Designing a minibinder for 2-C-methyl-D-erythritol 2,4-cyclodiphosphate synthase from Methylobacteriaceae

Target sequence: MTTYLTRLGTGFDVHAFTEGDHVWLGGIRIPADRGVLAHSDGDVALHALTDALLGAIADGDIGTHFPPSDEQWRGASSDRFLAHACDLVRARGGKIDHLDITVLAEAPRIGAHREAIRARIAEIANVPLTSVSIKATTTEKLGFVGRAEGLAAQAAATVRLPEIDLATADETAERRS

Starting binder: VKTFDELMENPKYRELYRKALALLRQGPEAGEEGIEAMEEEMMANGLSKDNAAVIMAKAYRDA

Backbone model:
């Protein structure tokens, strides 16, 4: 029997709006009167979630793993970033327990798209639908979100990591000190 | 919950996917009410809420 310990990671991402006709959000393409300025598809929800998962395993962030200078990742869709982070959790014998996302935007509104977003994230992460939650808020016309200059996402991820894997990391850290 | 590929084995669900795709290709004019009506049509045709969401997610990506 493997004993697991729960770990939490969080992520936060922001992108500016630009000219365009759609926004990628939560792995789906939402028709809109604007686009997002980014090196990738600009999916703030998937980016924040990717950072949350990497944080939960203490393995850097999206910039560490997917630098724009790496031709493999230049122009890549954000579902590939999220999938890779999920692979890293599982390569350590970990399990993904829950994914919770808050989108901060005046537009697009996500209410009608919520279930499709949950289904897509669950598919990418290979978790049950009940393990994915997405919420949205405006900022009451305050700040760059309220001025519609861009959008943001905040994410949290809980995973379980094997106790033995965590104990080995602690022993390595103690030897360095 | 079934995968998109499993759902597309049913010709009726393939038709619903095509309708969802056409709706989303209208751009922002599809609107929240249009999307909700499409989801209601899917469930009226025997899809669970979760399986309808799987079809819609694919239609969003393909539009």
């Amino acid at each position: 029997m493997t004993t697991y310990l729960t770990r939490l990671g969080t992520g936060f991402d922001v992108h500016a709006f630009t000219e365009g006709d759609h926004v990628w959000l939560g792995g789906i393409r939402i028709p809109a009167d604007r686009g997002v300025l980014a090196h990738s598809d600009g999916d703030v929800a998937l980016h924040a979630l990717t950072d949350a998962l990497l944080g939960a395993i203490a393995d850097g962030d999206i910039g560490t793993h997917f630098p724009p200078s790496d031709e493999q990742w230049r122009g890549a869709s954000s579902d590939r970033f999220l999938a890779h982070a999920c692979d890293l959790v599982r390569a350590r014998g970990g399990k993904i327990d829950h994914l919770d996302i808050t989108v901060l935007a005046e537009a697009p509104r996500i209410g009608a798209h919520r279930e499709a977003i949950r289904a897509r994230i669950a598919e990418i992460a290979n978790v049950p639908l009940t393990s994915v939650s997405i919420k949205a808020t405006t900022t009451e016309k305050l700040g760059f979100v309220g001025r519609a200059e861009g959008l943001a996402a905040q994410a949290a991820a809980t995973v379980r990591l094997p106790e033995i894997d965590l104990a080995t990391a602690d022993e390595t850290a103690e030897r360095r000190s | 919950v079934k995968t998109f590929d499993e759902l597309m084995e049913n010709p009726k669900y393939r038709e619903l996917y095509r309708k969802a795709l056409a709706l989303l290709r209208q751009g922002p004019e599809a609107g929240e009410e249009g999307i909700e009506a499409m989801e209601e049509e899917m469930m009226a045709n025997g899809l669970s809420k979760d399986n309808a969401a799987v079809i819609m997610a694919k239609a969003y990506r393909d539009a």

All structures and binding outcomes here are computational predictions, and none comes from an experiment.

1. What does changing L to N at position 7, in the binder's first helix, do? The modelled interaction gets stronger, and this variant becomes the working design. Neither side chain makes steady contact with the target, so the contacts do not explain the gain.

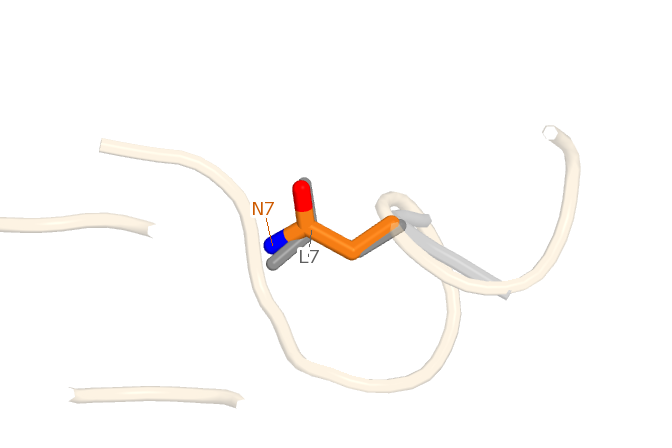
L to N at position 7, with the old side chain gray, the new one orange, and no target residue (blue in the close-ups) near enough to draw. Each close-up shows one of several predicted models, with close polar atoms joined by dashes; some don't hold up in repeat predictions, and the text doesn't count them.

2. How does Y to W at position 60, in helix 4, fare? The variant is expected to be a much weaker binder and is dropped. Y60 rests against the target's I28, H113 and A116 and hydrogen-bonds to H113, whereas W60 leaves the complex without a reliable placement. Tryptophan is bulkier and lacks the hydroxyl, so it probably cannot reproduce tyrosine's fit.

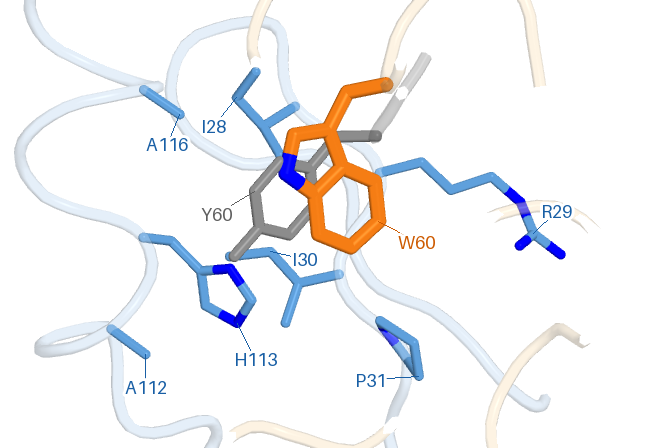
Y to W at position 60, with target I28, H113 and A116.

3. What about I to R at position 35, in helix 3? Predicted binding weakens sharply, so I35 stays. Isoleucine lightly touches the target's A112 and H113; with arginine, no dependable binding arrangement emerges. A long, charged side chain may be hard to accommodate where a compact hydrophobic one sits.

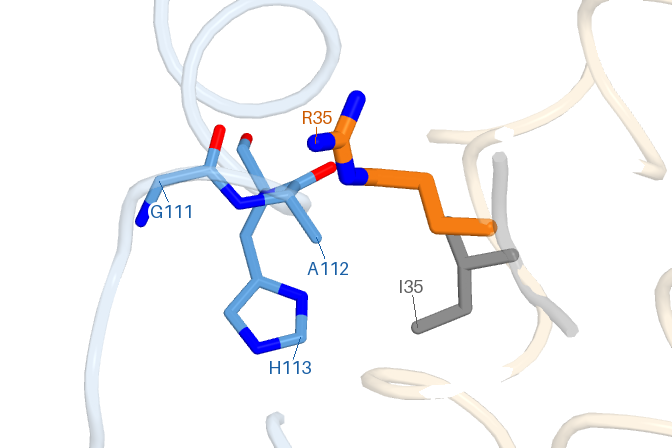
I to R at position 35, overlaid on the earlier pose, with target A112 and H113.

4. What follows from Y to R at position 60? The modelled interaction gets far weaker, and the change is discarded. The binder's position on the target becomes uncertain. Arginine can donate hydrogen bonds, but it apparently cannot replace the tyrosine ring among target I28, H113 and A116.

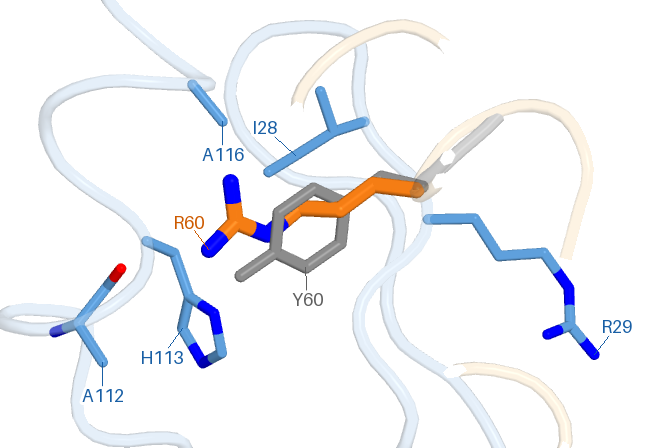
Y to R at position 60, overlaid on the earlier pose, with target I28, H113 and A116.

5. How does I to M at position 35 compare? A weaker binder is expected, so the working design keeps isoleucine. Methionine grazes target A112 but no longer H113. Binder E36 replaces E32 against A112, and binder L24 settles against target P31. These shifts suggest that isoleucine's branched shape matters as well as its hydrophobicity.

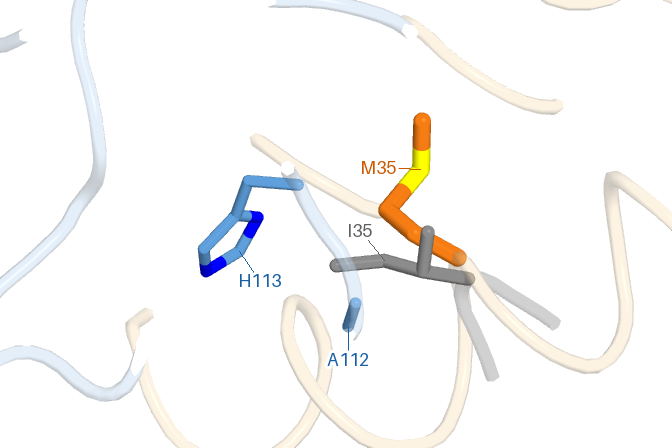
I to M at position 35, with target A112 and H113.

6. What happens with M to F at position 56, in helix 4? The modelled interaction weakens, and M56 remains. Both residues only brush target A116, so the contacts offer no clear reason. The rigid ring may fit less comfortably than flexible methionine.

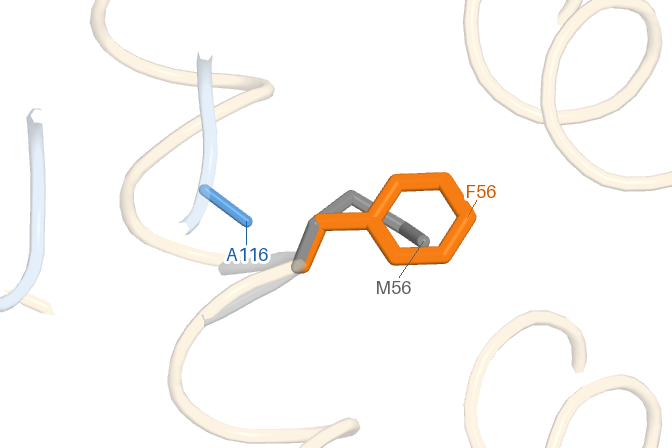
M to F at position 56, with target A116.

7. What comes of pairing E to A at position 29, in a loop, with A to Q at position 63, the binder's C-terminus? This variant is expected to be a stronger binder, and both changes enter the working design. Residue 29 has no steady target contact either way. A63 only skims target R29, while the longer, polar Q63 hydrogen-bonds to its backbone and lies against target P31. That is a plausible source of the gain, although neither change is tested alone.

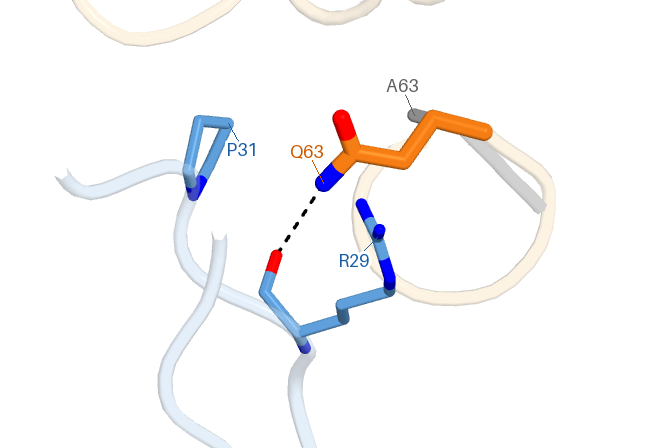
A to Q at position 63, with target R29 and P31.

8. What is the effect of A to L at position 53, in helix 4? The modelled interaction gets much weaker, so alanine is retained. Leucine still meets target E115, but its neighbours rearrange. Binder K49 trades packing against E115 for a salt bridge, and binder R61 reaches target W24, while binder I35 and D50 lose their packing against target A112 and L129. The added bulk probably disturbs how the helix sits.

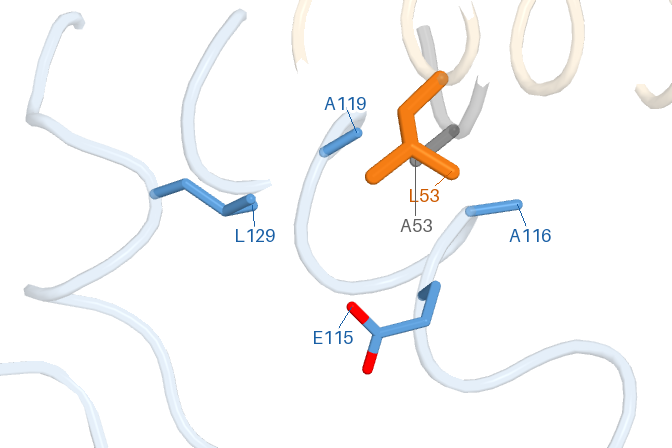
A to L at position 53, with target E115, A116, A119 and L129.

9. How does the binder respond to E to Y at position 39, in helix 3? Predicted binding strengthens, and Y39 joins the working design. Glutamate just reaches target A112, whereas tyrosine lightly touches A112, E115 and A116. Covering more of this target helix may help, as may removing a negative charge near E115.

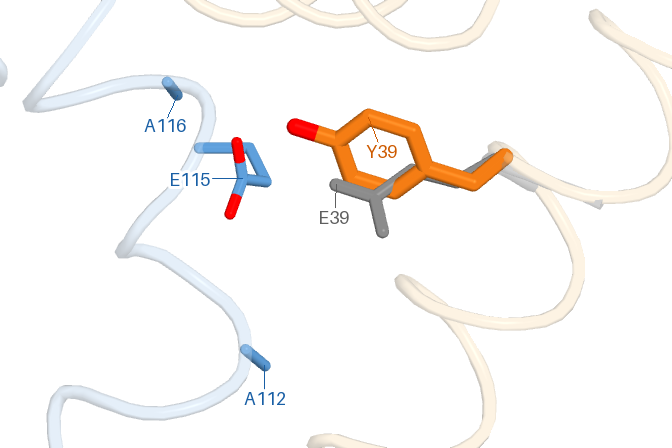
E to Y at position 39, with target A112, E115 and A116.

10. What if G to N at position 27, in a loop, accompanies A to Y at position 53? The result is expected to be a weaker binder, and neither change is kept. N27 loses glycine's slight contact with target P31, while Y53 stays against target E115. Binder R61 gains target I28, but binder P28 and K49 lose their packing against target A32 and E115. Either change could be responsible, and since this pair costs less than leucine at 53 alone, size cannot be the whole explanation.

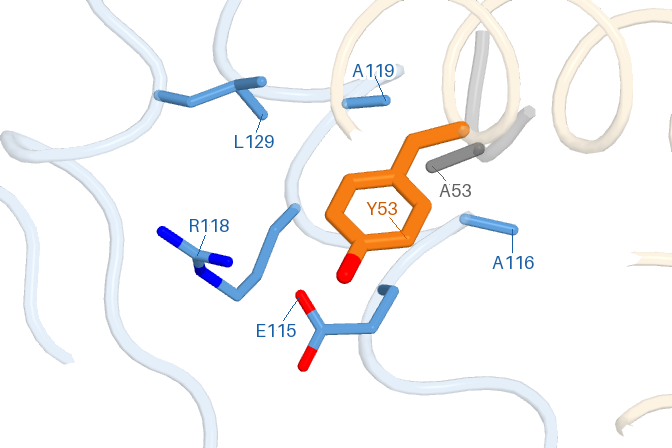
A to Y at position 53, with target E115, A116, R118, A119 and L129.

11. Where does Y to V at position 39, together with R to M at position 61 in helix 4, lead? The modelled interaction gets weaker, and the pair is set aside. Valine gives up tyrosine's light contacts with the target helix. Methionine keeps arginine's packing against target R120, adds W24 and removes a close pairing of positive charges. That looks favorable, making the loss of Y39 the likelier cause, though the changes are not separated.

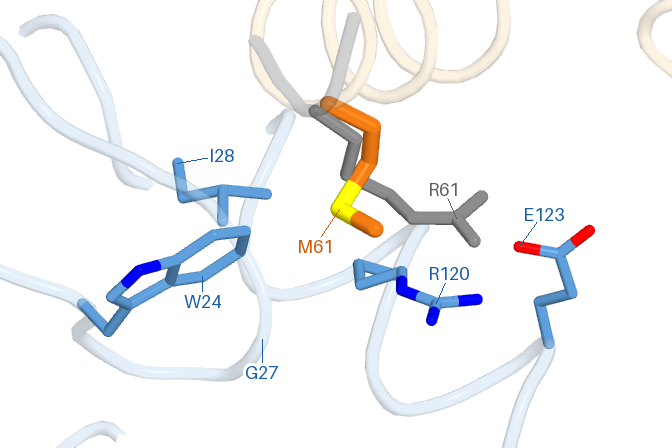
R to M at position 61, with target W24, I28 and R120.

12. What does L to Y at position 24, in helix 2, bring? A far weaker binder is predicted, so L24 stays. Leucine makes only glancing contact with target P31, yet with tyrosine the complex cannot be placed reliably. The larger ring may crowd this edge or disturb the binder's own fold.

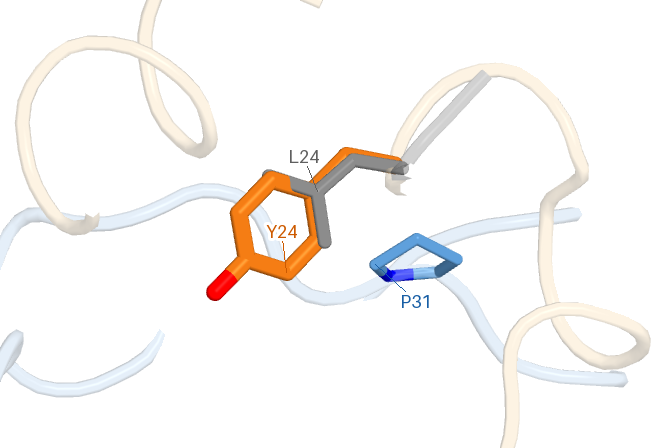
L to Y at position 24, overlaid on the earlier pose, with target P31.

13. What about P to V at position 28, in a loop? The modelled interaction is about the same, and the working design keeps proline. Both residues nestle against target P31 and A32, suggesting that a small nonpolar side chain is enough.

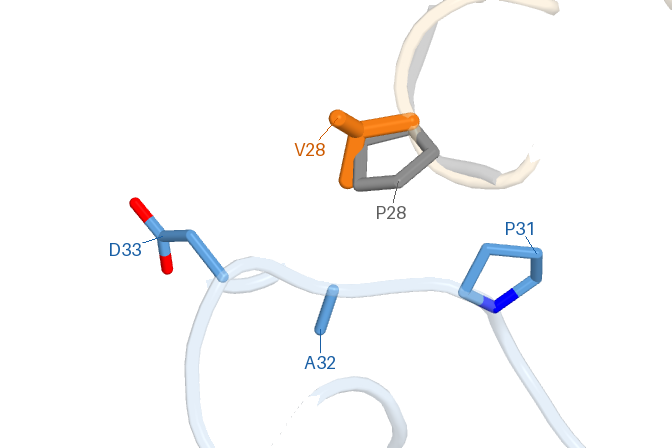
P to V at position 28, with target P31, A32 and D33.

14. How does R to I at position 61 turn out? Expected binding is essentially unchanged, and R61 remains. Isoleucine keeps the packing against target R120, adds I28 and removes the like-charge pairing. Since no gain follows, that repulsion may cost little.

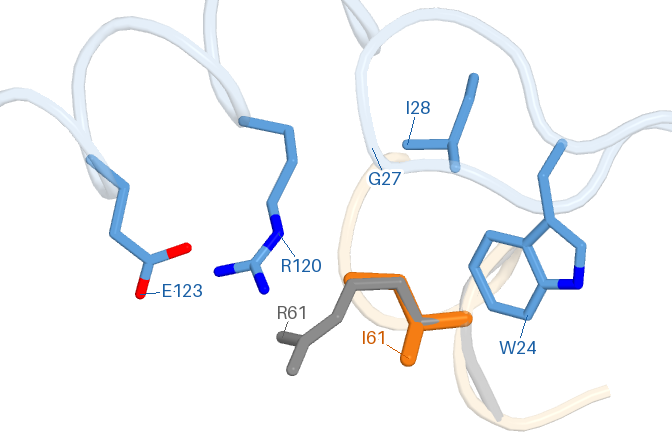
R to I at position 61, with target W24, I28 and R120.

15. What results from D to Q at position 50, in helix 4? Predicted binding holds roughly steady, so the change is not adopted. Either side chain leans on target L129, a contact that does not seem to need the negative charge.

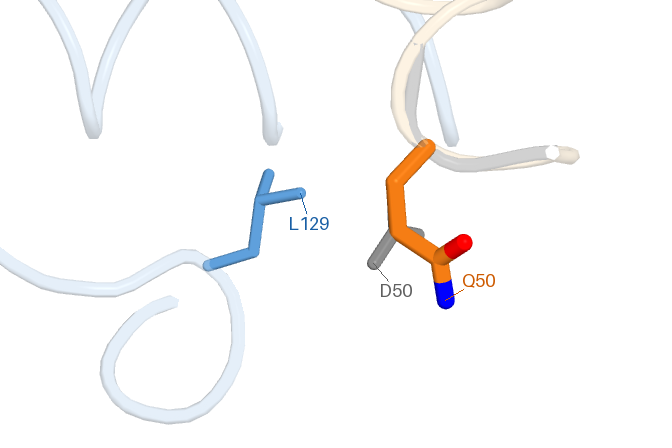
D to Q at position 50, with target L129.

16. How do A to Y at position 57, in helix 4, and Q to W at position 63 fare together? The modelled interaction gets weaker, and both are dropped. Y57 extends alanine's contact with target A116 to A119, R120 and E123, hydrogen-bonding to E123. W63, like Q63, meets target P31 and hydrogen-bonds with R29, and it also packs against R29 and H22. Binder L24 and Y60 gain target P31 and I30, while binder V1 loses target L129. The richer contacts do not explain the decline, and neither change can be singled out.

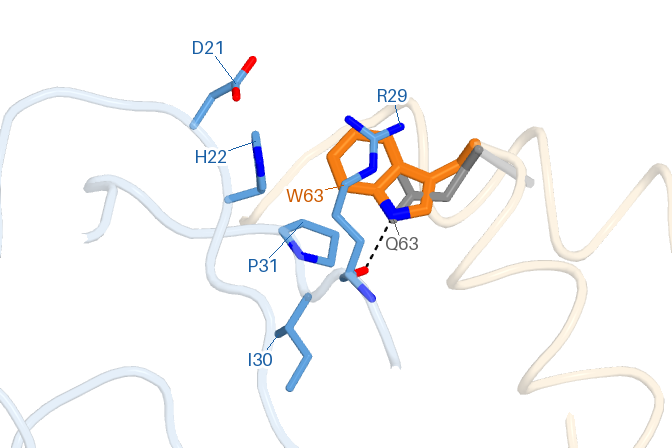
Q to W at position 63, with target H22, R29 and P31.

17. What happens when P to R at position 28 is combined with K to R at position 58, in helix 4? The variant is expected to be a much weaker binder and is not kept. R28 adds target D33 to proline's contacts. R58 forms a salt bridge with target E123, where lysine had no steady partner, and binder A57 gains target A119 and R120. However, binder R61 loses its packing against R120, and Q63 loses P31 and a hydrogen bond to R29. Together, the changes may shift the binder at the expense of its C-terminal hold.

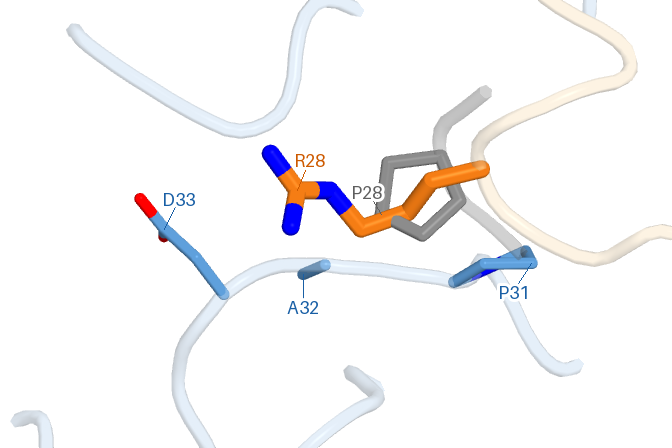
P to R at position 28, with target P31, A32 and D33.

18. What does E to D at position 40, in helix 3, do? The modelled interaction hardly moves, and E40 stays. The charge is preserved, and neither residue has a steady partner on the target.

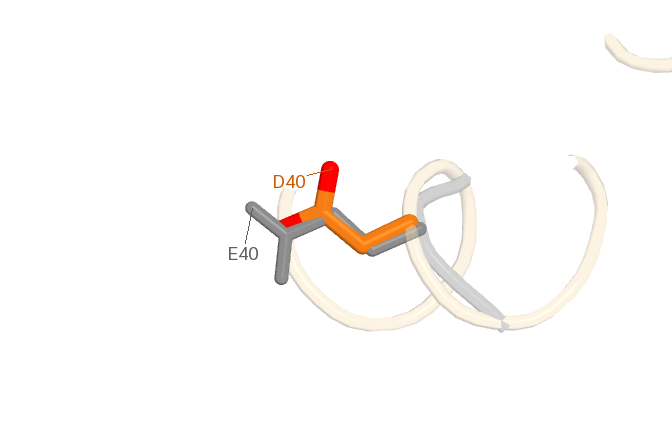
E to D at position 40, with no target residue near enough to draw.

The best design overall is variant 9, carrying L to N at position 7, E to A at position 29, E to Y at position 39 and A to Q at position 63. It is expected to be a much stronger binder than the starting design, and its interface is predicted with confidence.

Final binder: VKTFDENMENPKYRELYRKALALLRQGPAAGEEGIEAMYEEMMANGLSKDNAAVIMAKAYRDQ

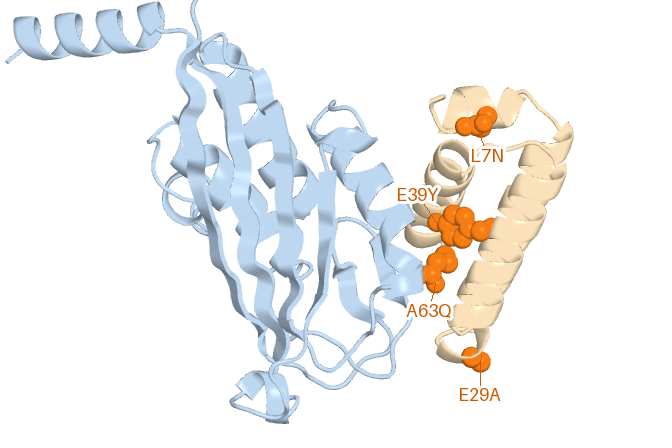
The final complex, with the target pale blue, the binder pale orange and the changed side chains as orange spheres.

The predictions favor a binder that spans the target's helix from A112 to R120 and the neighbouring stretch from I28 to A32. Tyrosine at binder position 60 links the two, packing against target I28, H113 and A116 and hydrogen-bonding to H113. Along the helix, the preferred binder residues are branched, hydrophobic I35, aromatic Y39, flexible M56, small A53 and probably small A57, with E32 and K49 resting against target A112 and E115. Around target P31, the predictions favor a small nonpolar residue at binder position 28, leucine at 24 and probably glutamine at 63, which also hydrogen-bonds to target R29. Binder positions 50 and 61, facing target L129 and R120, tolerate losing their charge. Asparagine at 7 is favored for reasons the interface does not reveal.

The predictions argue against replacing Y60 or I35 and against adding bulk at 24, 53 or 56. Extra contacts alone are a poor guide, since the variants that gain salt bridges to target E115 or E123 lose packing elsewhere and are expected to bind much more weakly.